# Antibody substitutions against a Petromyzontidae thioredoxin domain-containing protein

The target is a thioredoxin domain-containing protein from Petromyzontidae, possibly a single domain of it: VTFYFSSQSDFDEIKGCAGSRLIILFFTAKWCGPCQQIKEPYHTMAEKEEYNAVFCEVDVDEAADLLSSFGINCMPTFVFFKDGIQLEKLEGGSQGNLRKRIEKYE

The starting antibody Fv, numbered sequentially along each chain: VH: QVQLQQPGAEVVKPGASVRLSCKASGYLFRFLTYNWVKQRPGQGLEWIGNIYPKNGKTNHNEKFKSKATLTADTSSSTAYMQLSSLTSDDSAVYYCARSSYKLLYFRYWGQGTTLTVSS VL: DVQMTQSPASLSVSVGETVTITCRASENINNRLAWYQQKQGKSPQLLVYAAKYLAAGVPSRFSGSGSGTQYSLKINSLQSEDFGSYYCQHYPDTTVTFGSGTKLEIK

Predicted structure:
């Protein structure tokens, strides 16, 4: 399942509950074509429970402050976070690149 | 893994109220949406409404807006539905089901509570 | 509100046959449609979401298709465990509407 949030306090709660799981942040917007194309593959990964990971989604129109704090400059961007540490910021909508990073960091 | 636990049965008298419970297991209770579905014997599924515990927001099928009150208790990871002014038409199985906040399809369902309204 | 029309209401078929169940919406629902199976005495189980994606653990003999206002669930080579009721569901952003259901019975 996918978790939606819009504030830093929401993210802090998710970090506290995730344990050692990889946290994936999908920064997206309704007006972003490439975001819409990868949305269903992303949700499918989250629904199949193949990965030891927490799948999150952030709508940038609802969460402008998070854009600033993560330095998000383009859509889609995926941020990988584990054990309190940001591991990578992956720009672009490649399903293959997304899968490779999830497999690498989980 | 993820389970939604509901009592198997409730028997109540006409005119009373009842509060049905749905205890969730798993993590991040506040960030998921809890839905309630009615099914009378031999009939189809009727969505009643939902609650998003993070902000307490509810949505209702208009048919059930005055019948059902939806609440959630984050400390116990439990969603509740109170049904008021019970009649025999309220006798049904009531399921809770869990979805994400924005994608309201239900991968996880409780086993249902059979409510019998009997004089 | 979007109206969901599901057909047929019931269907009597034999093991091994191919079955198609349809769901029509009164307006474009943009693939926001799910399918559920409910065996007698049990909770519904998700089969398909977003019109065409199979849920985890669902056999490949099930498939969802369609777009716009018309959607279908297909069961190839029906098995004895597939008998029961099937429901489509429209899920916009805040509310949910179920189809009226299709009862699939053994012939």

All structures and changes in binding described here are computed predictions, and none has been measured.

## CDR-H3 and CDR-H1

What happens with heavy-chain Tyr101Ser, in CDR-H3?

Predicted affinity is higher, and this design becomes the running best. The tyrosine packs against the target's Tyr4, which the serine only grazes. Less contact does not itself explain a gain, but a small side chain may let the loop settle more comfortably.

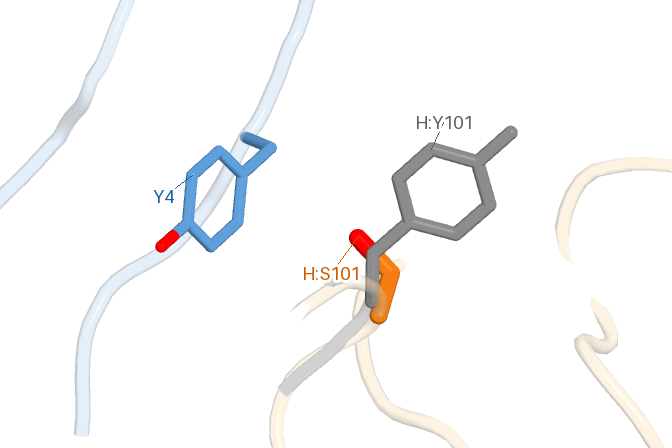
Heavy-chain Tyr101Ser beside target Tyr4, with the old side chain gray, the new one orange and target residues blue. These views use one predicted model apiece and draw its polar contacts as dashes; the description keeps to bonds found in a majority of the models.

How does heavy-chain Tyr105Arg fare in the same loop?

Predicted affinity is essentially unchanged, so Tyr105 stays. The tyrosine packs against and hydrogen-bonds to target Glu47. The arginine instead forms a salt bridge with target Glu40, which light-chain Ala50 now also touches. The exchange appears to be an even one.

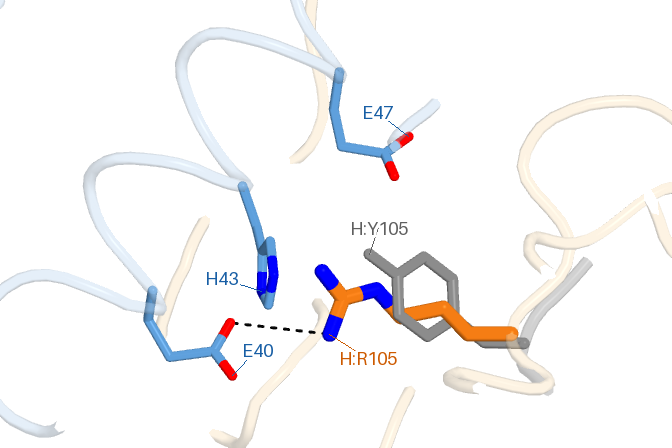
Heavy-chain Tyr105Arg with target Glu40, His43 and Glu47.

What does heavy-chain Ser101Pro do?

The predicted effect is negative, and serine is kept. Proline restores packing on target Tyr4, but heavy-chain Lys102 loses its salt bridge to target Glu62, and heavy-chain Tyr105 its hydrogen bond to Glu47. Proline's constrained backbone may pull these neighbors out of position.

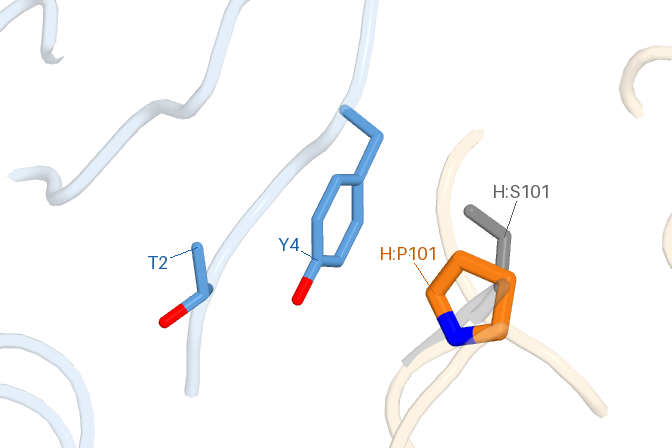
Heavy-chain Ser101Pro with target Thr2 and Tyr4.

What comes of heavy-chain Phe31Leu, in CDR-H1?

This design has lower predicted affinity and is set aside. The phenylalanine lies across Asp10, Glu13 and Ile14 on a target helix, whereas leucine reaches only Ile14. Heavy-chain Leu28 picks up contact with Glu13, but that apparently cannot replace the broad aromatic ring.

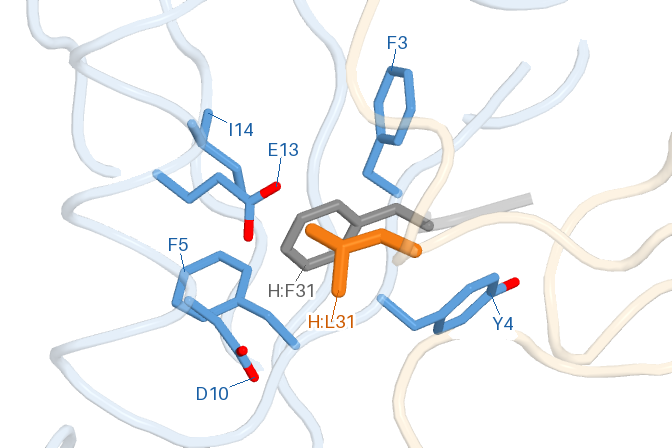
Heavy-chain Phe31Leu with target residues including Asp10, Glu13 and Ile14.

Back in CDR-H3, what is the effect of heavy-chain Leu103Glu?

Predicted affinity rises, making this the running best. Glutamate keeps the leucine's packing on target His43 and adds a salt bridge to Lys39. Light-chain Tyr49 also gains a hydrogen bond to the backbone of target Thr44, and light-chain Ala50 meets Glu40. These gains seem to outweigh the like charges now close together: Glu103 near target Glu40, and light-chain Arg32 near target Lys39.

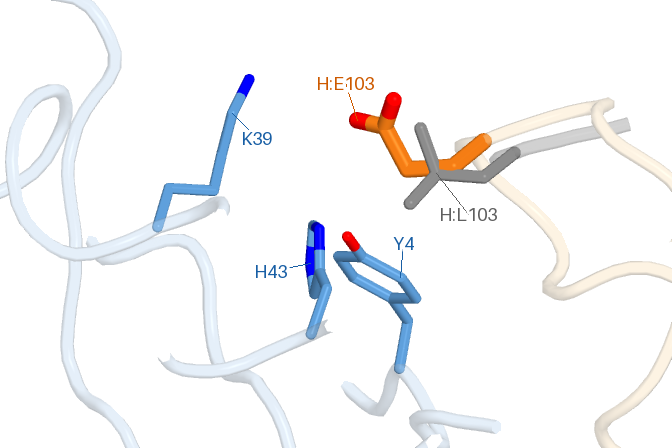
Heavy-chain Leu103Glu with target Tyr4, Lys39 and His43.

And heavy-chain Tyr108Arg, at the end of that loop?

The predicted effect is neutral, and Tyr108 remains. A hydrogen bond to target Glu49 becomes a salt bridge with the same residue. Charged groups pay a price for shedding water, which may cancel the added attraction.

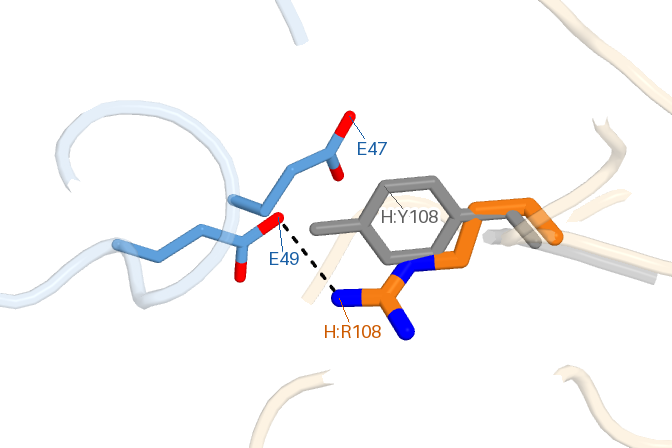
Heavy-chain Tyr108Arg with target Glu47 and Glu49.

## CDR-L3 and CDR-L2

How does the design respond to light-chain Pro92Gly, in CDR-L3?

Predicted affinity holds level, so the running best stands. Neither residue makes lasting contact with the target, and any flexibility that glycine adds seems to matter little.

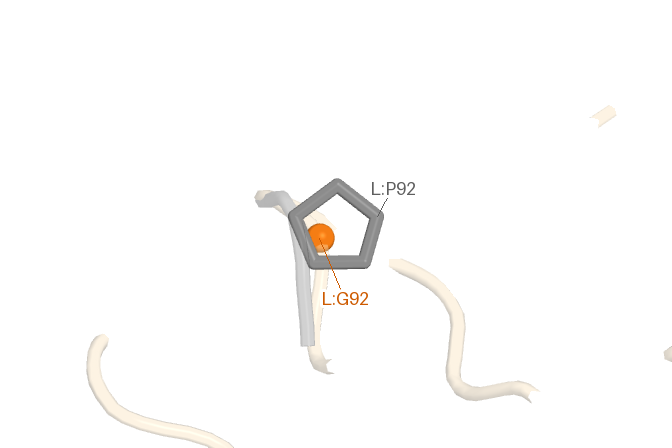
Light-chain Pro92Gly, with no target residue near enough to draw.

What about the charge reversal light-chain Lys52Glu, in CDR-L2?

It makes no appreciable difference to predicted affinity and is not kept. Neither side chain engages the target steadily, which probably explains why either charge is tolerated.

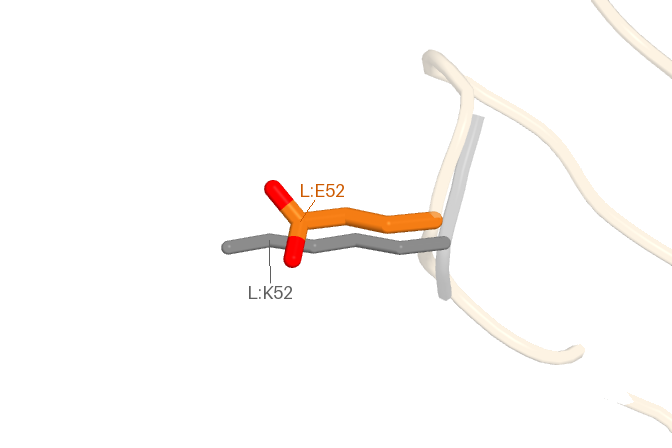
Light-chain Lys52Glu, with no target residue within drawing range.

## The heavy chain opposite target Glu13 and Lys39

What follows from heavy-chain Arg30His, in CDR-H1?

Predicted affinity is about the same, and Arg30 stays. Its salt bridge to target Glu13 gives way to a hydrogen bond from the histidine, suggesting that a full positive charge is unnecessary here.

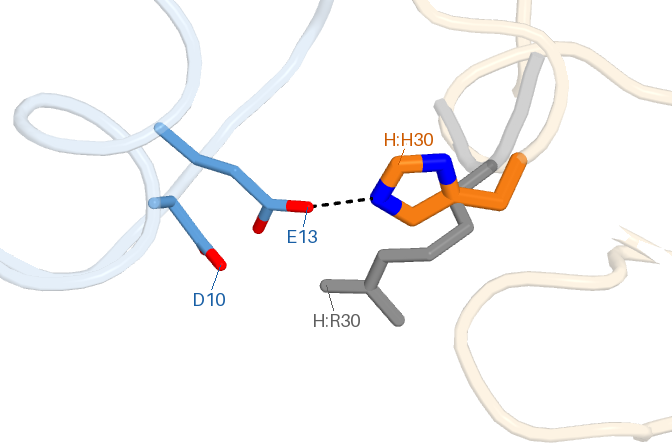
Heavy-chain Arg30His with target Asp10 and Glu13.

How does heavy-chain Glu103Phe compare with the running best?

Its predicted affinity is lower, so glutamate is retained. The ring packs against target Tyr4 and His43, but the salt bridge to Lys39 disappears, as does light-chain Ala50's contact with target Glu40. Relief of the nearby like-charge pairs does not compensate. With both leucine and phenylalanine trailing glutamate, pairing with Lys39 appears more useful than hydrophobic bulk.

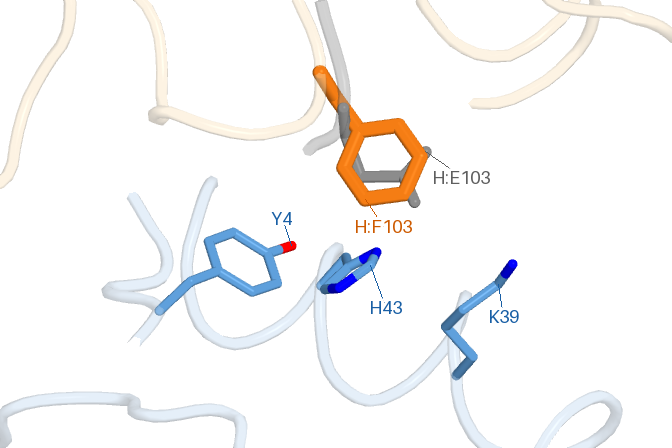
Heavy-chain Glu103Phe with target Tyr4, Lys39 and His43.

What does heavy-chain Arg30Ser change?

The predicted effect is negligible, and the running best is unaltered. Serine hardly reaches target Glu13, but heavy-chain Lys54 in CDR-H2 takes over the salt bridge. That handover may help explain why the arginine is dispensable.

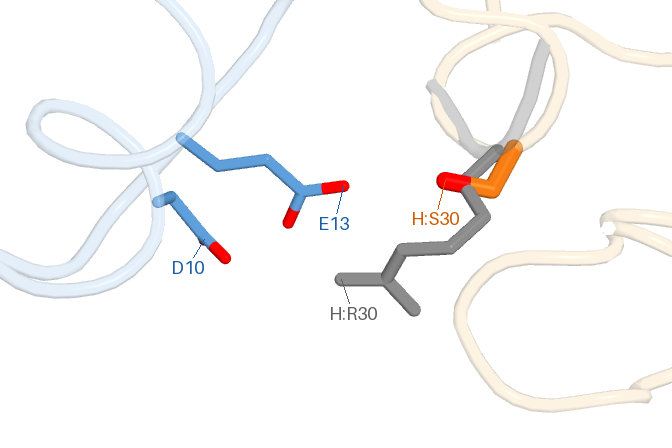
Heavy-chain Arg30Ser with target Asp10 and Glu13.

## CDR-L1 and the neighboring loops

What happens when heavy-chain Ser101Tyr, Glu103Leu and Tyr105Trp are combined with light-chain Arg32Glu?

Predicted affinity is far lower, and none of these substitutions is kept. Tyr101 again packs on target Tyr4, while Leu103 touches His43 but cannot form the salt bridge to Lys39. Trp105 packs on His43, where the tyrosine by now only brushes His43 and Glu47. Light-chain Glu32 removes a positive charge near target Lys39 without forming a lasting contact.

Elsewhere, heavy-chain Ser100 trades packing on target Tyr4 for a hydrogen bond to the Thr2 backbone, and heavy-chain Lys54 loses packing on Asp10. Undoing both earlier gains probably contributes to the drop, but the blame cannot be apportioned.

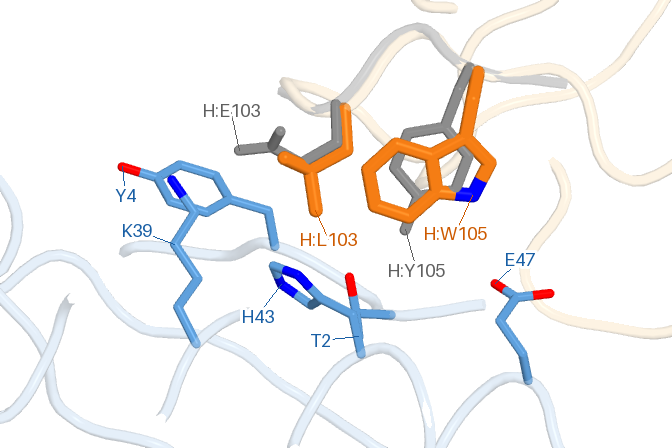
Heavy-chain Glu103Leu and Tyr105Trp with target Thr2, Tyr4, Lys39, His43 and Glu47.

What does light-chain Arg32Leu, in CDR-L1, do alone?

It leaves predicted affinity about where it was and is not adopted. Leucine removes the like charge near target Lys39 and makes no stable contact of its own. Heavy-chain Glu103 gains packing and a hydrogen bond with target Tyr4 and is no longer close to Glu40. The contacts look more favorable, so they do not explain the flat result.

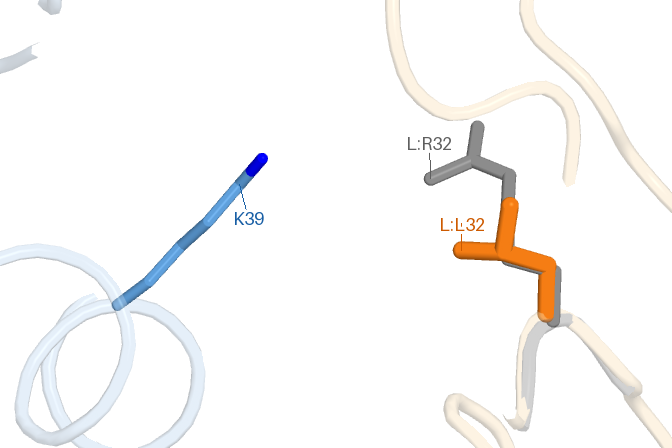
Light-chain Arg32Leu with target Lys39.

How does heavy-chain Leu28Ile turn out, in CDR-H1?

The predicted effect is negative, and leucine stays. Both isomers pack against target Phe3, Ile14 and Cys17. With isoleucine, however, heavy-chain Tyr27 loses target Val54 and heavy-chain Lys54 loses packing on Asp10, although heavy-chain Phe31 and Tyr108 gain packing on Phe3 and Glu49, respectively. Branching next to the backbone may fit this hydrophobic patch less well.

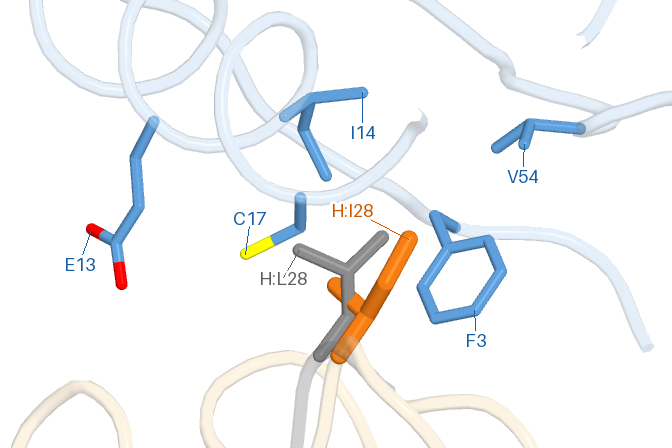
Heavy-chain Leu28Ile with target residues including Phe3, Ile14, Cys17 and Val54.

What is the result of heavy-chain Arg107Tyr, in CDR-H3?

Predicted affinity scarcely moves, and Arg107 remains. The arginine packs on target Glu47 and forms a salt bridge with it, while tyrosine makes only glancing contact. Heavy-chain Tyr108 also loses its hydrogen bond to target Glu49, and heavy-chain Lys54 its packing on Asp10. The contacts do not show why these losses are tolerated.

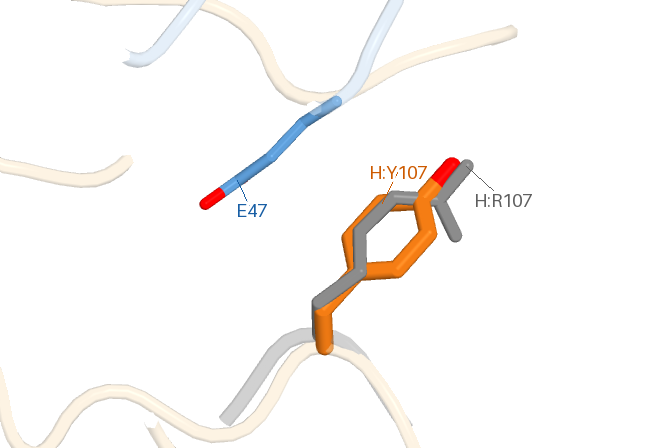
Heavy-chain Arg107Tyr with target Glu47.

How do heavy-chain Leu104Tyr and Tyr105Arg fare together with light-chain Arg32Tyr and Ala55Gly?

Predicted affinity is higher, and all four are carried forward. Heavy-chain Arg105 replaces the tyrosine's faint contacts with a hydrogen bond to target His43 and a salt bridge to Glu47. Light-chain Tyr32 hydrogen-bonds to target Lys39, where arginine presented a like charge. Light-chain Tyr49 gains packing on His43 as heavy-chain Glu103 loses it. Heavy-chain position 104 and light-chain position 55 have no persistent target contact before or after.

The new polar pairings are a plausible cause, but no single substitution can be credited. Tyr105Arg alone was neutral in an earlier background, where it paired with target Glu40 instead.

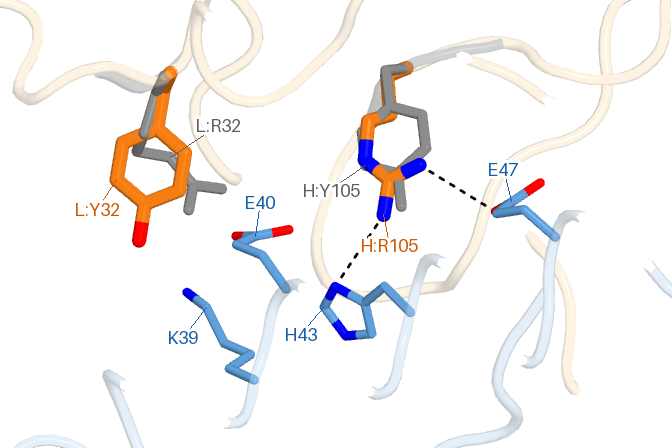
Heavy-chain Tyr105Arg and light-chain Arg32Tyr with target Lys39, Glu40, His43 and Glu47.

## The whole interface

Which design is best overall?

The last one is, with a confidently modelled interface and far higher predicted affinity than the start. It carries heavy-chain Tyr101Ser, Leu103Glu, Leu104Tyr and Tyr105Arg, plus light-chain Arg32Tyr and Ala55Gly.

Its sequence is: VH: QVQLQQPGAEVVKPGASVRLSCKASGYLFRFLTYNWVKQRPGQGLEWIGNIYPKNGKTNHNEKFKSKATLTADTSSSTAYMQLSSLTSDDSAVYYCARSSSKEYRFRYWGQGTTLTVSS VL: DVQMTQSPASLSVSVGETVTITCRASENINNYLAWYQQKQGKSPQLLVYAAKYLGAGVPSRFSGSGSGTQYSLKINSLQSEDFGSYYCQHYPDTTVTFGSGTKLEIK

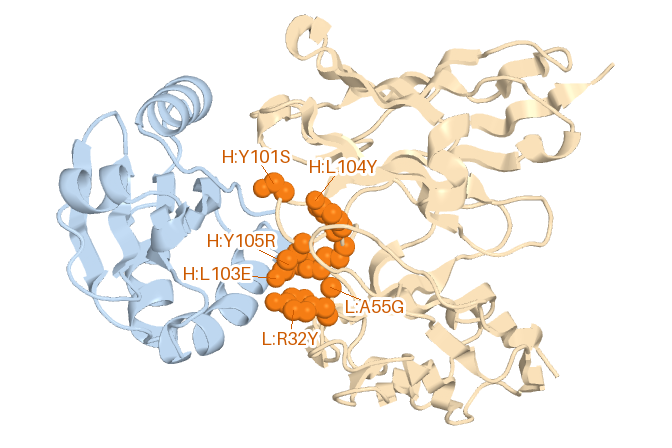
The final complex, with the target pale blue, the binder pale orange and side chains that differ from the start as orange spheres.

What does this target want from a binder?

Around target Phe3, Ile14 and Cys17, the predictions favor well-fitted hydrophobic side chains from CDR-H1: leucine at heavy-chain 28 and an aromatic ring at 31, flanked by the untested Tyr27 and Leu32. Beside target Tyr4 they favor a small serine at heavy-chain 101, next to Lys102 and its salt bridge to target Glu62.

Along the target helix from Lys39 to Glu47, they favor complementary polar groups, most clearly glutamate at heavy-chain 103. Heavy-chain Arg105 and light-chain Tyr32 are supported only as part of a combination. Light-chain Tyr49, Ala50 and Tyr53 also line this helix but were never varied.

Heavy-chain 30, 107 and 108 and light-chain 52 and 92 tolerate the substitutions tried, with no predicted gain. The predictions argue against isoleucine at heavy-chain 28, leucine at 31, tyrosine or proline at 101, and hydrophobic residues at 103 that leave target Lys39 without its acidic partner.